Designing a nanobody against 4a-hydroxytetrahydrobiopterin dehydratase

The target is 4a-hydroxytetrahydrobiopterin dehydratase, an enzyme of pterin cofactor recycling. The site joins its N-terminal segment, a turn between two strands, and a patch around a tryptophan farther along the chain.

Target sequence: MPFTQEEIEAHLEKLEGWELEEGRWIVRKYNFSSFMKGIAFVDEVAAISEAFNHHPFITIDYKTVTLRLTSWDDGGIMAVDIKEAQQYNEAFEKMRSSH

Starting nanobody: QVQLQESGGGLVQPGGSLRLSCAASGSVFSRIFMGWYRQPPGKQREWVATIGTGGITFYADSVKGRFAISRDNAKNTVYLQMNDLKPEDTAVYYCNAKNKNINSWGQGTQVTVSS

All structures and binding effects here are computed predictions, and none is measured. Numbering runs sequentially along each chain, with no antibody scheme.

At the start, binder Y37, W47 and T50 hydrogen-bond to target E22 in the turn. Binder F33 and CDR3 gather around target R24 and W72, while binder F58 lies against target Q5, I8, L20 and G23. Each variant is built on the best design so far, called the reference.

I56T, in CDR2, yields a binder predicted to grip the target about as firmly as the starting design. Both side chains only graze target P2, F3 and T4, so there is probably little packing to lose. The start remains the reference.

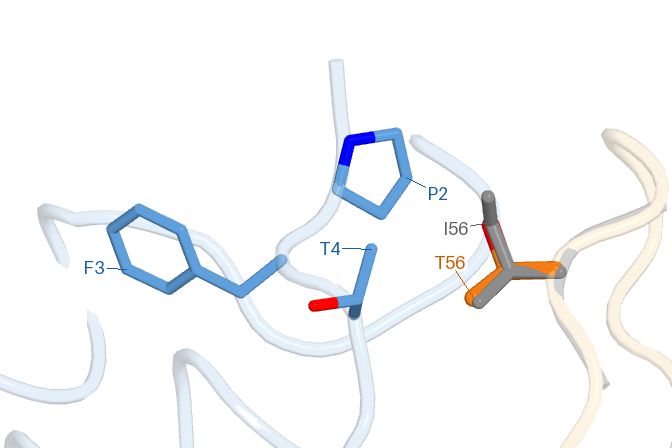
I56T beside target P2, F3 and T4, with the old side chain gray, the new one orange and target residues blue. Only one of the repeated predictions is pictured each time, with dashes for its possible hydrogen bonds; the discussion ignores those that don't recur across predictions.

Grafting K98L onto the reference improves its predicted grip. This CDR3 position rests against target R24, W25 and W72 both before and after. Leucine plausibly suits the two tryptophans while removing a positive charge from beside the arginine. Hydrogen bonds also appear from binder Y37 to target R24 and from binder T53 to the backbone of target D74. K98L is carried forward.

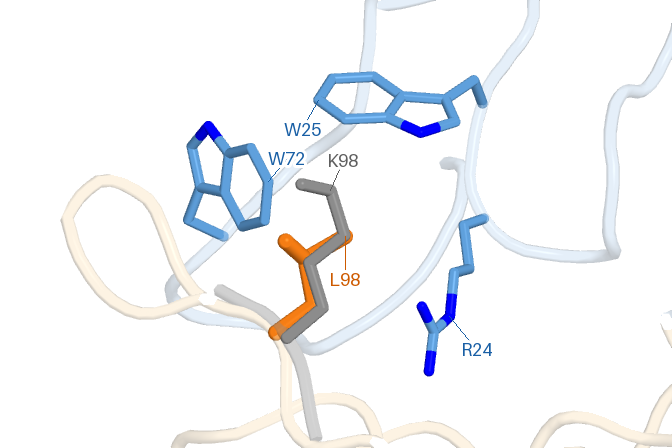
K98L with target R24, W25 and W72.

With G35S and F58W together, modelled binding drops sharply. In CDR1, the serine gains a hydrogen bond to target R24. In CDR2, the tryptophan keeps target Q5, I8 and G23 but loses L20. The larger ring may fit poorly, though either mutation could be responsible.

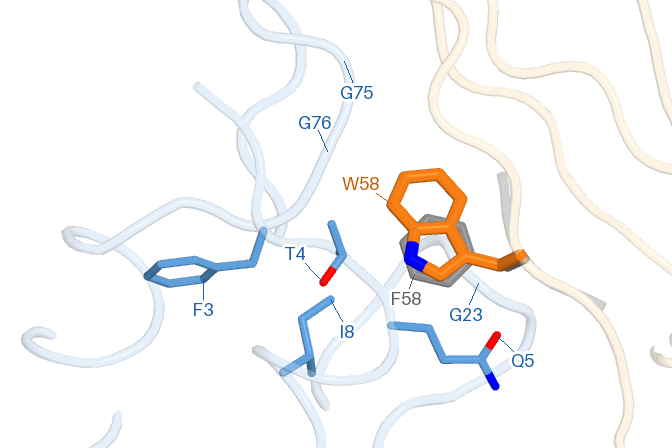
F58W with target Q5, I8 and G23.

N96F with L98S yields a binder expected to hold less firmly than the reference. In CDR3, position 96 trades its hydrogen bond to target R24 for packing, while position 98 gains a bond to R24 but gives up packing on it, W25 and W72. Losing nonpolar cover over the target tryptophans is a plausible cost, although the mutations are not separated.

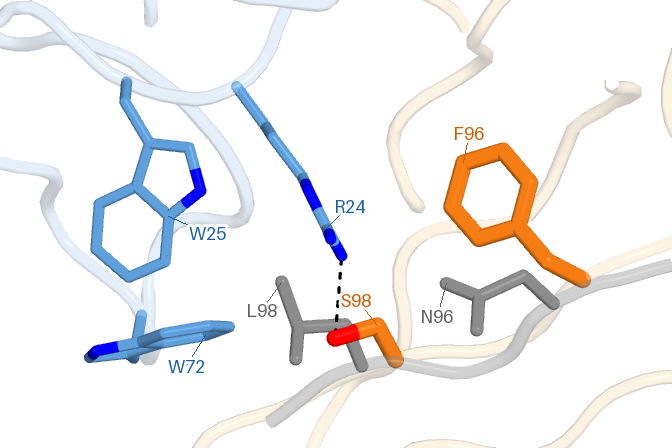
N96F and L98S with target R24, W25 and W72.

Introducing G35H greatly loosens the predicted grip. Where glycine scarcely meets target R24, histidine presses against it, and binder F33 loses its own contact with that arginine. This suggests that a side chain at 35 intrudes on space the interface already uses.

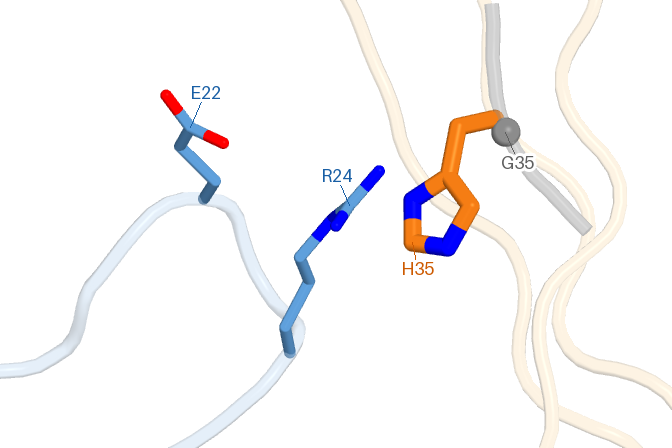
G35H with target E22 and R24.

When T50W and F58Y are tried in CDR2, binding falls steeply, per the model. The tryptophan bonds to the backbone of target G23 in place of E22. The tyrosine reaches the backbone of target F3 but leaves L20, and binder F33 loses target R24 and G76. The new hydrogen bonds apparently cannot repay the disturbed packing.

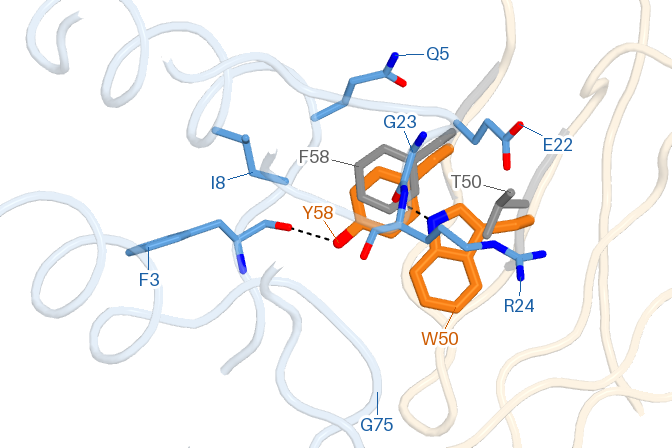
T50W and F58Y with target F3, Q5, I8, E22, G23 and R24.

G35R with T50N yields a binder predicted to grip far less firmly. The new arginine puts a positive charge close to target R24, which loses its contacts with binder F33 and Y37. The asparagine keeps the backbone bond to target E22 but no longer packs against G23 and R24. Repulsion and lost packing may both contribute.

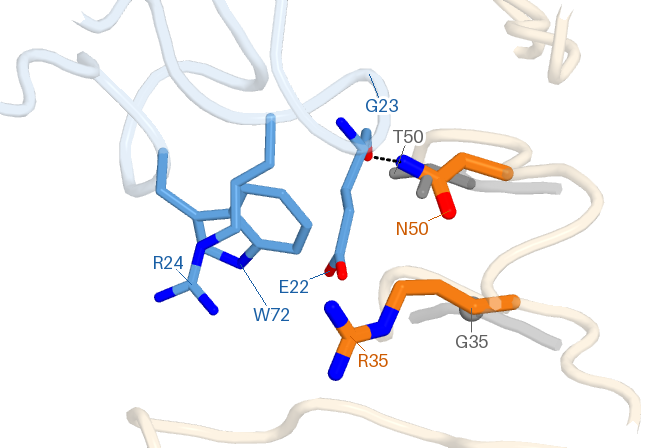
G35R and T50N with target E22, G23, R24 and W72.

Adding G52N to the reference improves its computed grip. The CDR2 glycine only brushes target G75, whereas asparagine lies against it and hydrogen-bonds to its backbone. A loop glycine leaves its backbone accessible, which likely suits a polar partner. The reference now carries K98L and G52N.

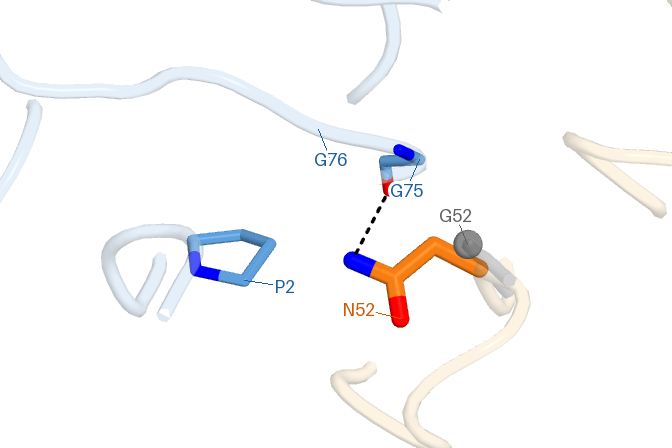
G52N with target P2, G75 and G76.

With F33W and F58W, predicted binding drops a long way. In CDR1, the larger ring at 33 exchanges target W72 for T70, and W58 again misses target L20. Both variants containing F58W fare badly, which casts suspicion on it without isolating it.

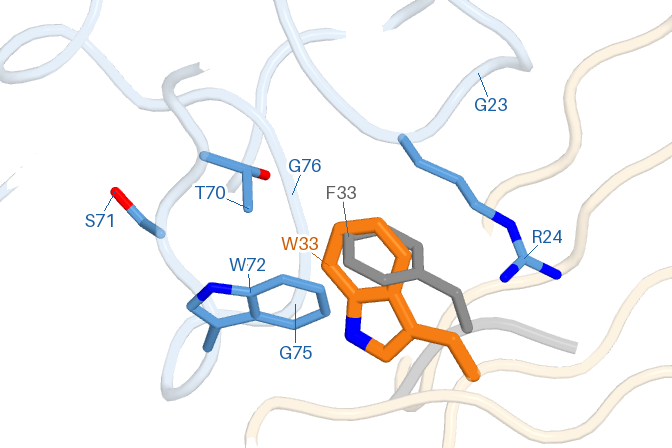
F33W with target R24, T70, W72, G75 and G76.

T50I yields a binder with a much weaker modelled hold. Isoleucine packs against target G23 and R24, but lacks the hydroxyl with which threonine bonds to the backbone of target E22. The bonds from binder W47 to target E22 and from binder Y59 to target Q5 also vanish, so threonine seems to support a wider polar network.

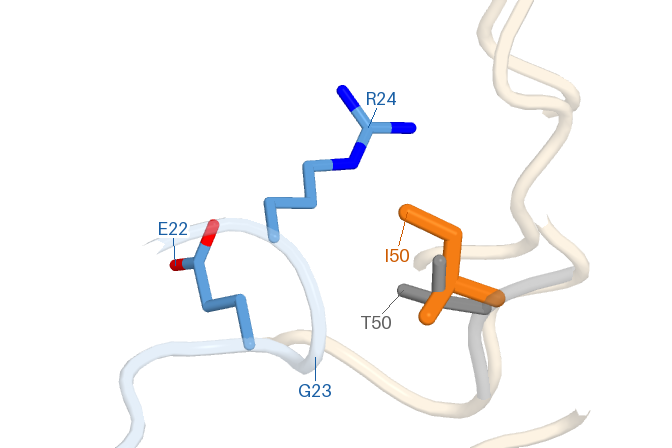
T50I with target E22, G23 and R24.

Grafting I32F and F33E onto the reference leaves its predicted grip about unchanged. Neither residue at CDR1 position 32 makes lasting contact. At 33, ring packing against target R24, W72, G75 and G76 gives way to a salt bridge and a backbone hydrogen bond with R24, which may compensate. The pair is not kept.

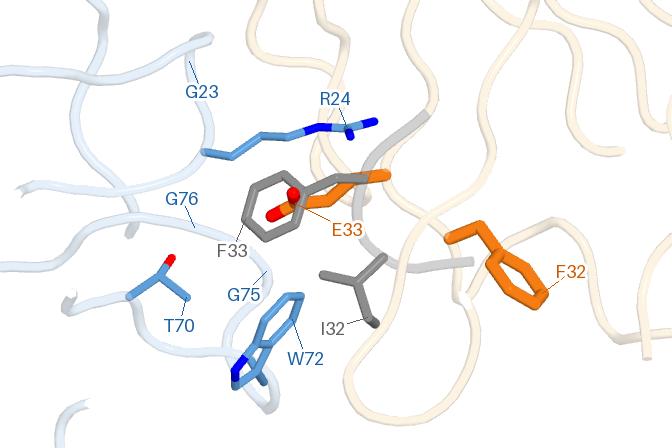
I32F and F33E with target R24, W72, G75 and G76.

With M34D, binding holds roughly steady in the model. Methionine and aspartate at this CDR1 position both make only glancing contact with target R24, and the new charge forms no salt bridge to it. The reference stays.

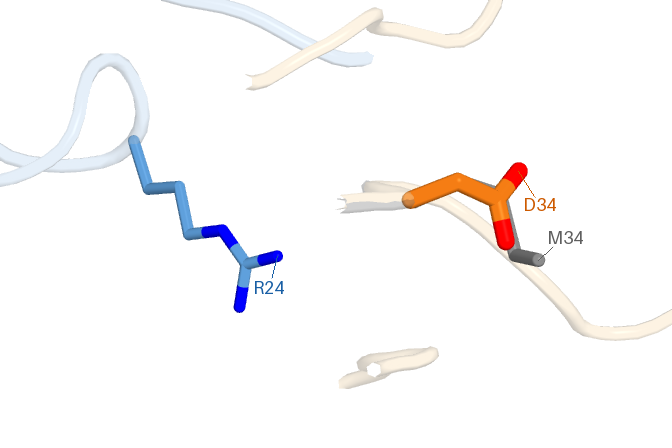
M34D with target R24.

F33E with T50Y yields a binder expected to grip far less firmly. This time the glutamate makes no salt bridge to target R24. The tyrosine lies against target G23 and R24, and both position 50 and binder W47 lose their bonds to the backbone of target E22. Since F33E is tolerated alongside I32F, T50Y is the likelier cause.

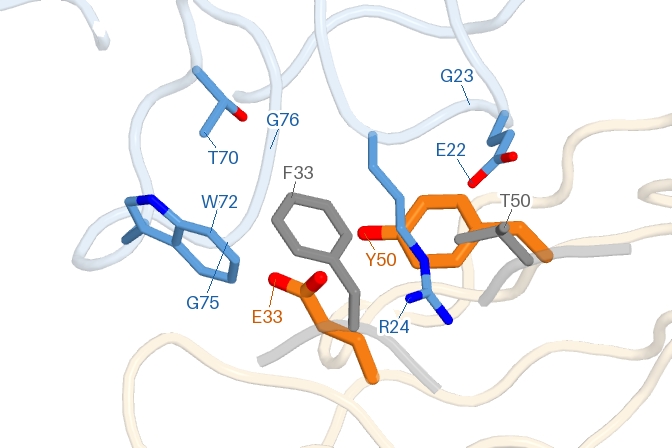
F33E and T50Y with target E22, G23, R24 and W72.

Introducing N52Q and G54R in CDR2 tightens the predicted grip. The longer amide at 52 bonds to the backbone of target G23 instead of G75, and binder T53 takes up a backbone bond to G75. Arginine 54 rests on target P2 and G75, where glycine had no stable contact. The loop appears to span more of the site, though the credit cannot be divided. Both mutations join K98L in the reference.

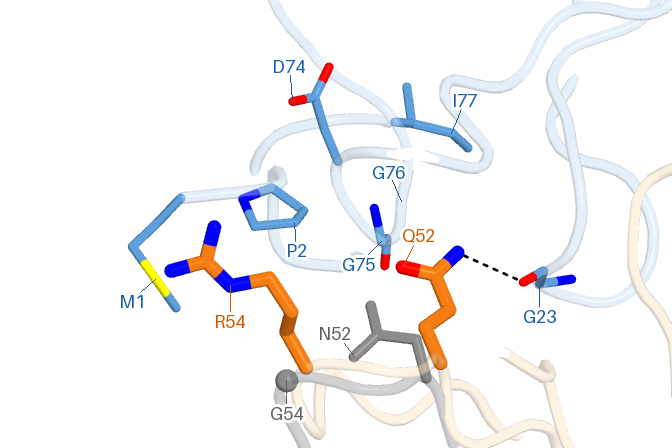
N52Q and G54R with target P2, G23 and G75.

With F58V and Y59L, computed binding falls heavily. Leucine 59 preserves the hydrogen bond to target Q5, which uses the binder's backbone. Valine 58 keeps target Q5 and G23 but no longer reaches I8 and L20, making lost hydrophobic contact the more natural explanation.

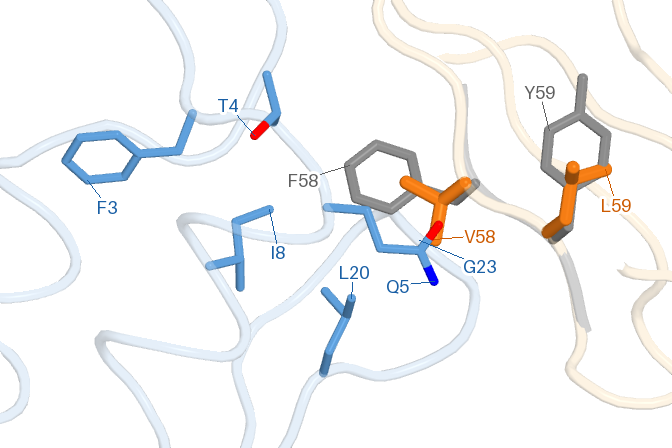
F58V and Y59L with target Q5, I8, L20 and G23.

I56H yields a binder predicted to hold less firmly. Histidine makes more contact than isoleucine, lying against target P2 and T4 and bonding to the P2 backbone. However, binder T53 loses its bond to target G75, so the added contact may come at the expense of the loop's fit.

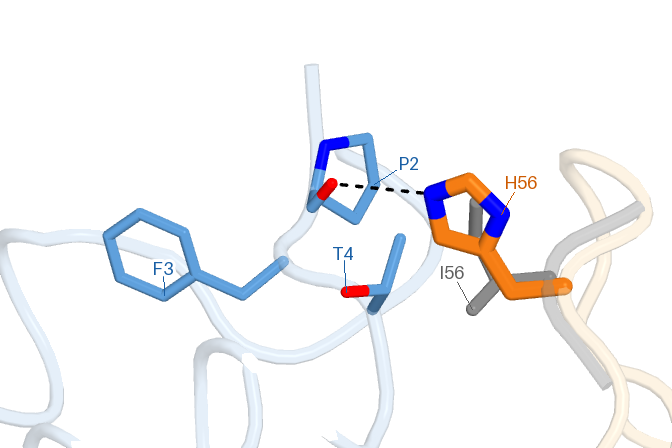
I56H with target P2, F3 and T4.

Placing R54K on the reference leaves its modelled grip much the same. Lysine keeps target P2 and shifts from G75 to D74, bonding to its backbone, while binder T53 loses its bond to target G75. The exchange seems about even, and arginine is retained.

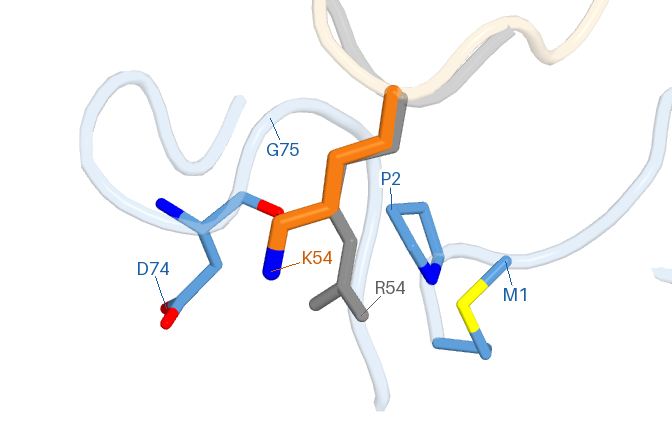
R54K with target P2, D74 and G75.

With F58S, binding drops sharply, per the model. Serine touches target Q5 but loses I8, L20 and G23. As a single mutation, it gives direct support to the idea that phenylalanine's cover of this hydrophobic patch matters.

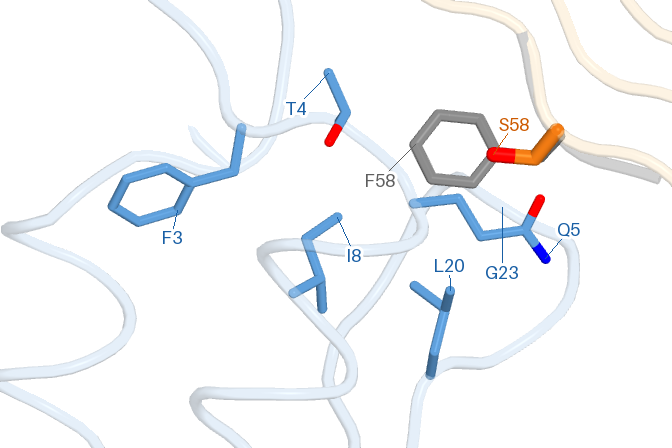
F58S with target Q5, I8, L20 and G23.

K100P yields a binder predicted to grip about as firmly as the reference. Lysine and proline at this CDR3 position both lean on target W72, suggesting that the charge adds little. The mutation is not kept.

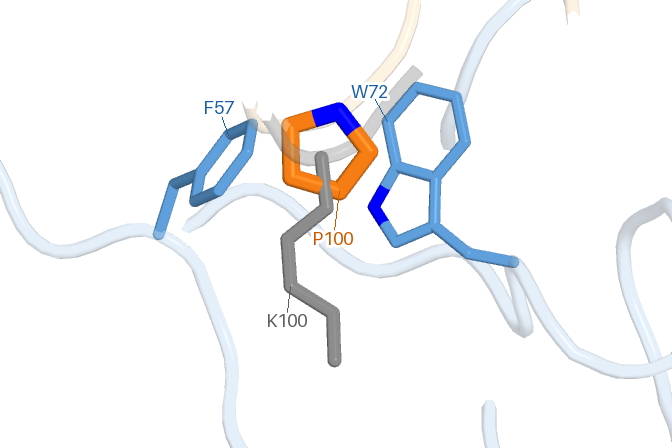
K100P with target F57 and W72.

The best design overall carries G52Q, G54R and K98L relative to the start. It is predicted to bind far better than the starting nanobody, and its interface is modelled with confidence.

Final sequence: QVQLQESGGGLVQPGGSLRLSCAASGSVFSRIFMGWYRQPPGKQREWVATIQTRGITFYADSVKGRFAISRDNAKNTVYLQMNDLKPEDTAVYYCNALNKNINSWGQGTQVTVSS

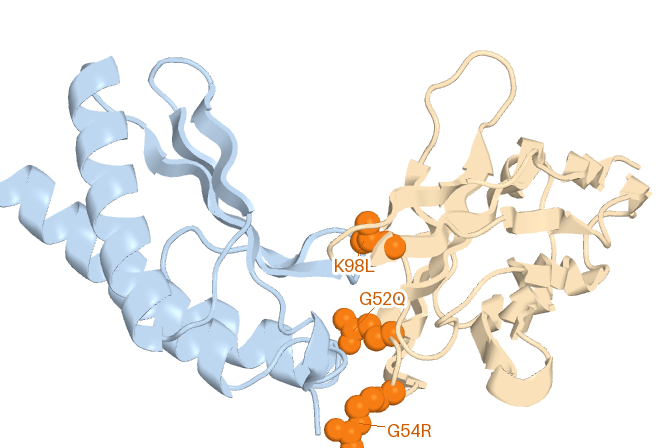
The whole final complex, with the target pale blue, the binder pale orange and the side chains that differ from the start as orange spheres.

For this target, the predictions favor keeping binder F58 over target I8 and L20, and the small, hydroxyl-bearing binder T50 at the backbone of target E22, alongside framework Y37 and W47. Binder position 35, beside target R24, is best left as glycine. Every variant altering 35, 50 or 58 fares far worse, including a single mutation at each.

Around that core, the predictions favor a nonpolar leucine at binder 98 against target R24, W25 and W72, an amide at binder 52 that reaches target backbone, and, paired with glutamine there, a long basic side chain at 54. Binder F33 covers target R24 and W72, though a glutamate that pairs with R24 may substitute. They disfavor bulk or positive charge at 35, large or nonpolar replacements at 50, histidine at 56, and anything at 58 that gives up target L20, even in return for a new hydrogen bond.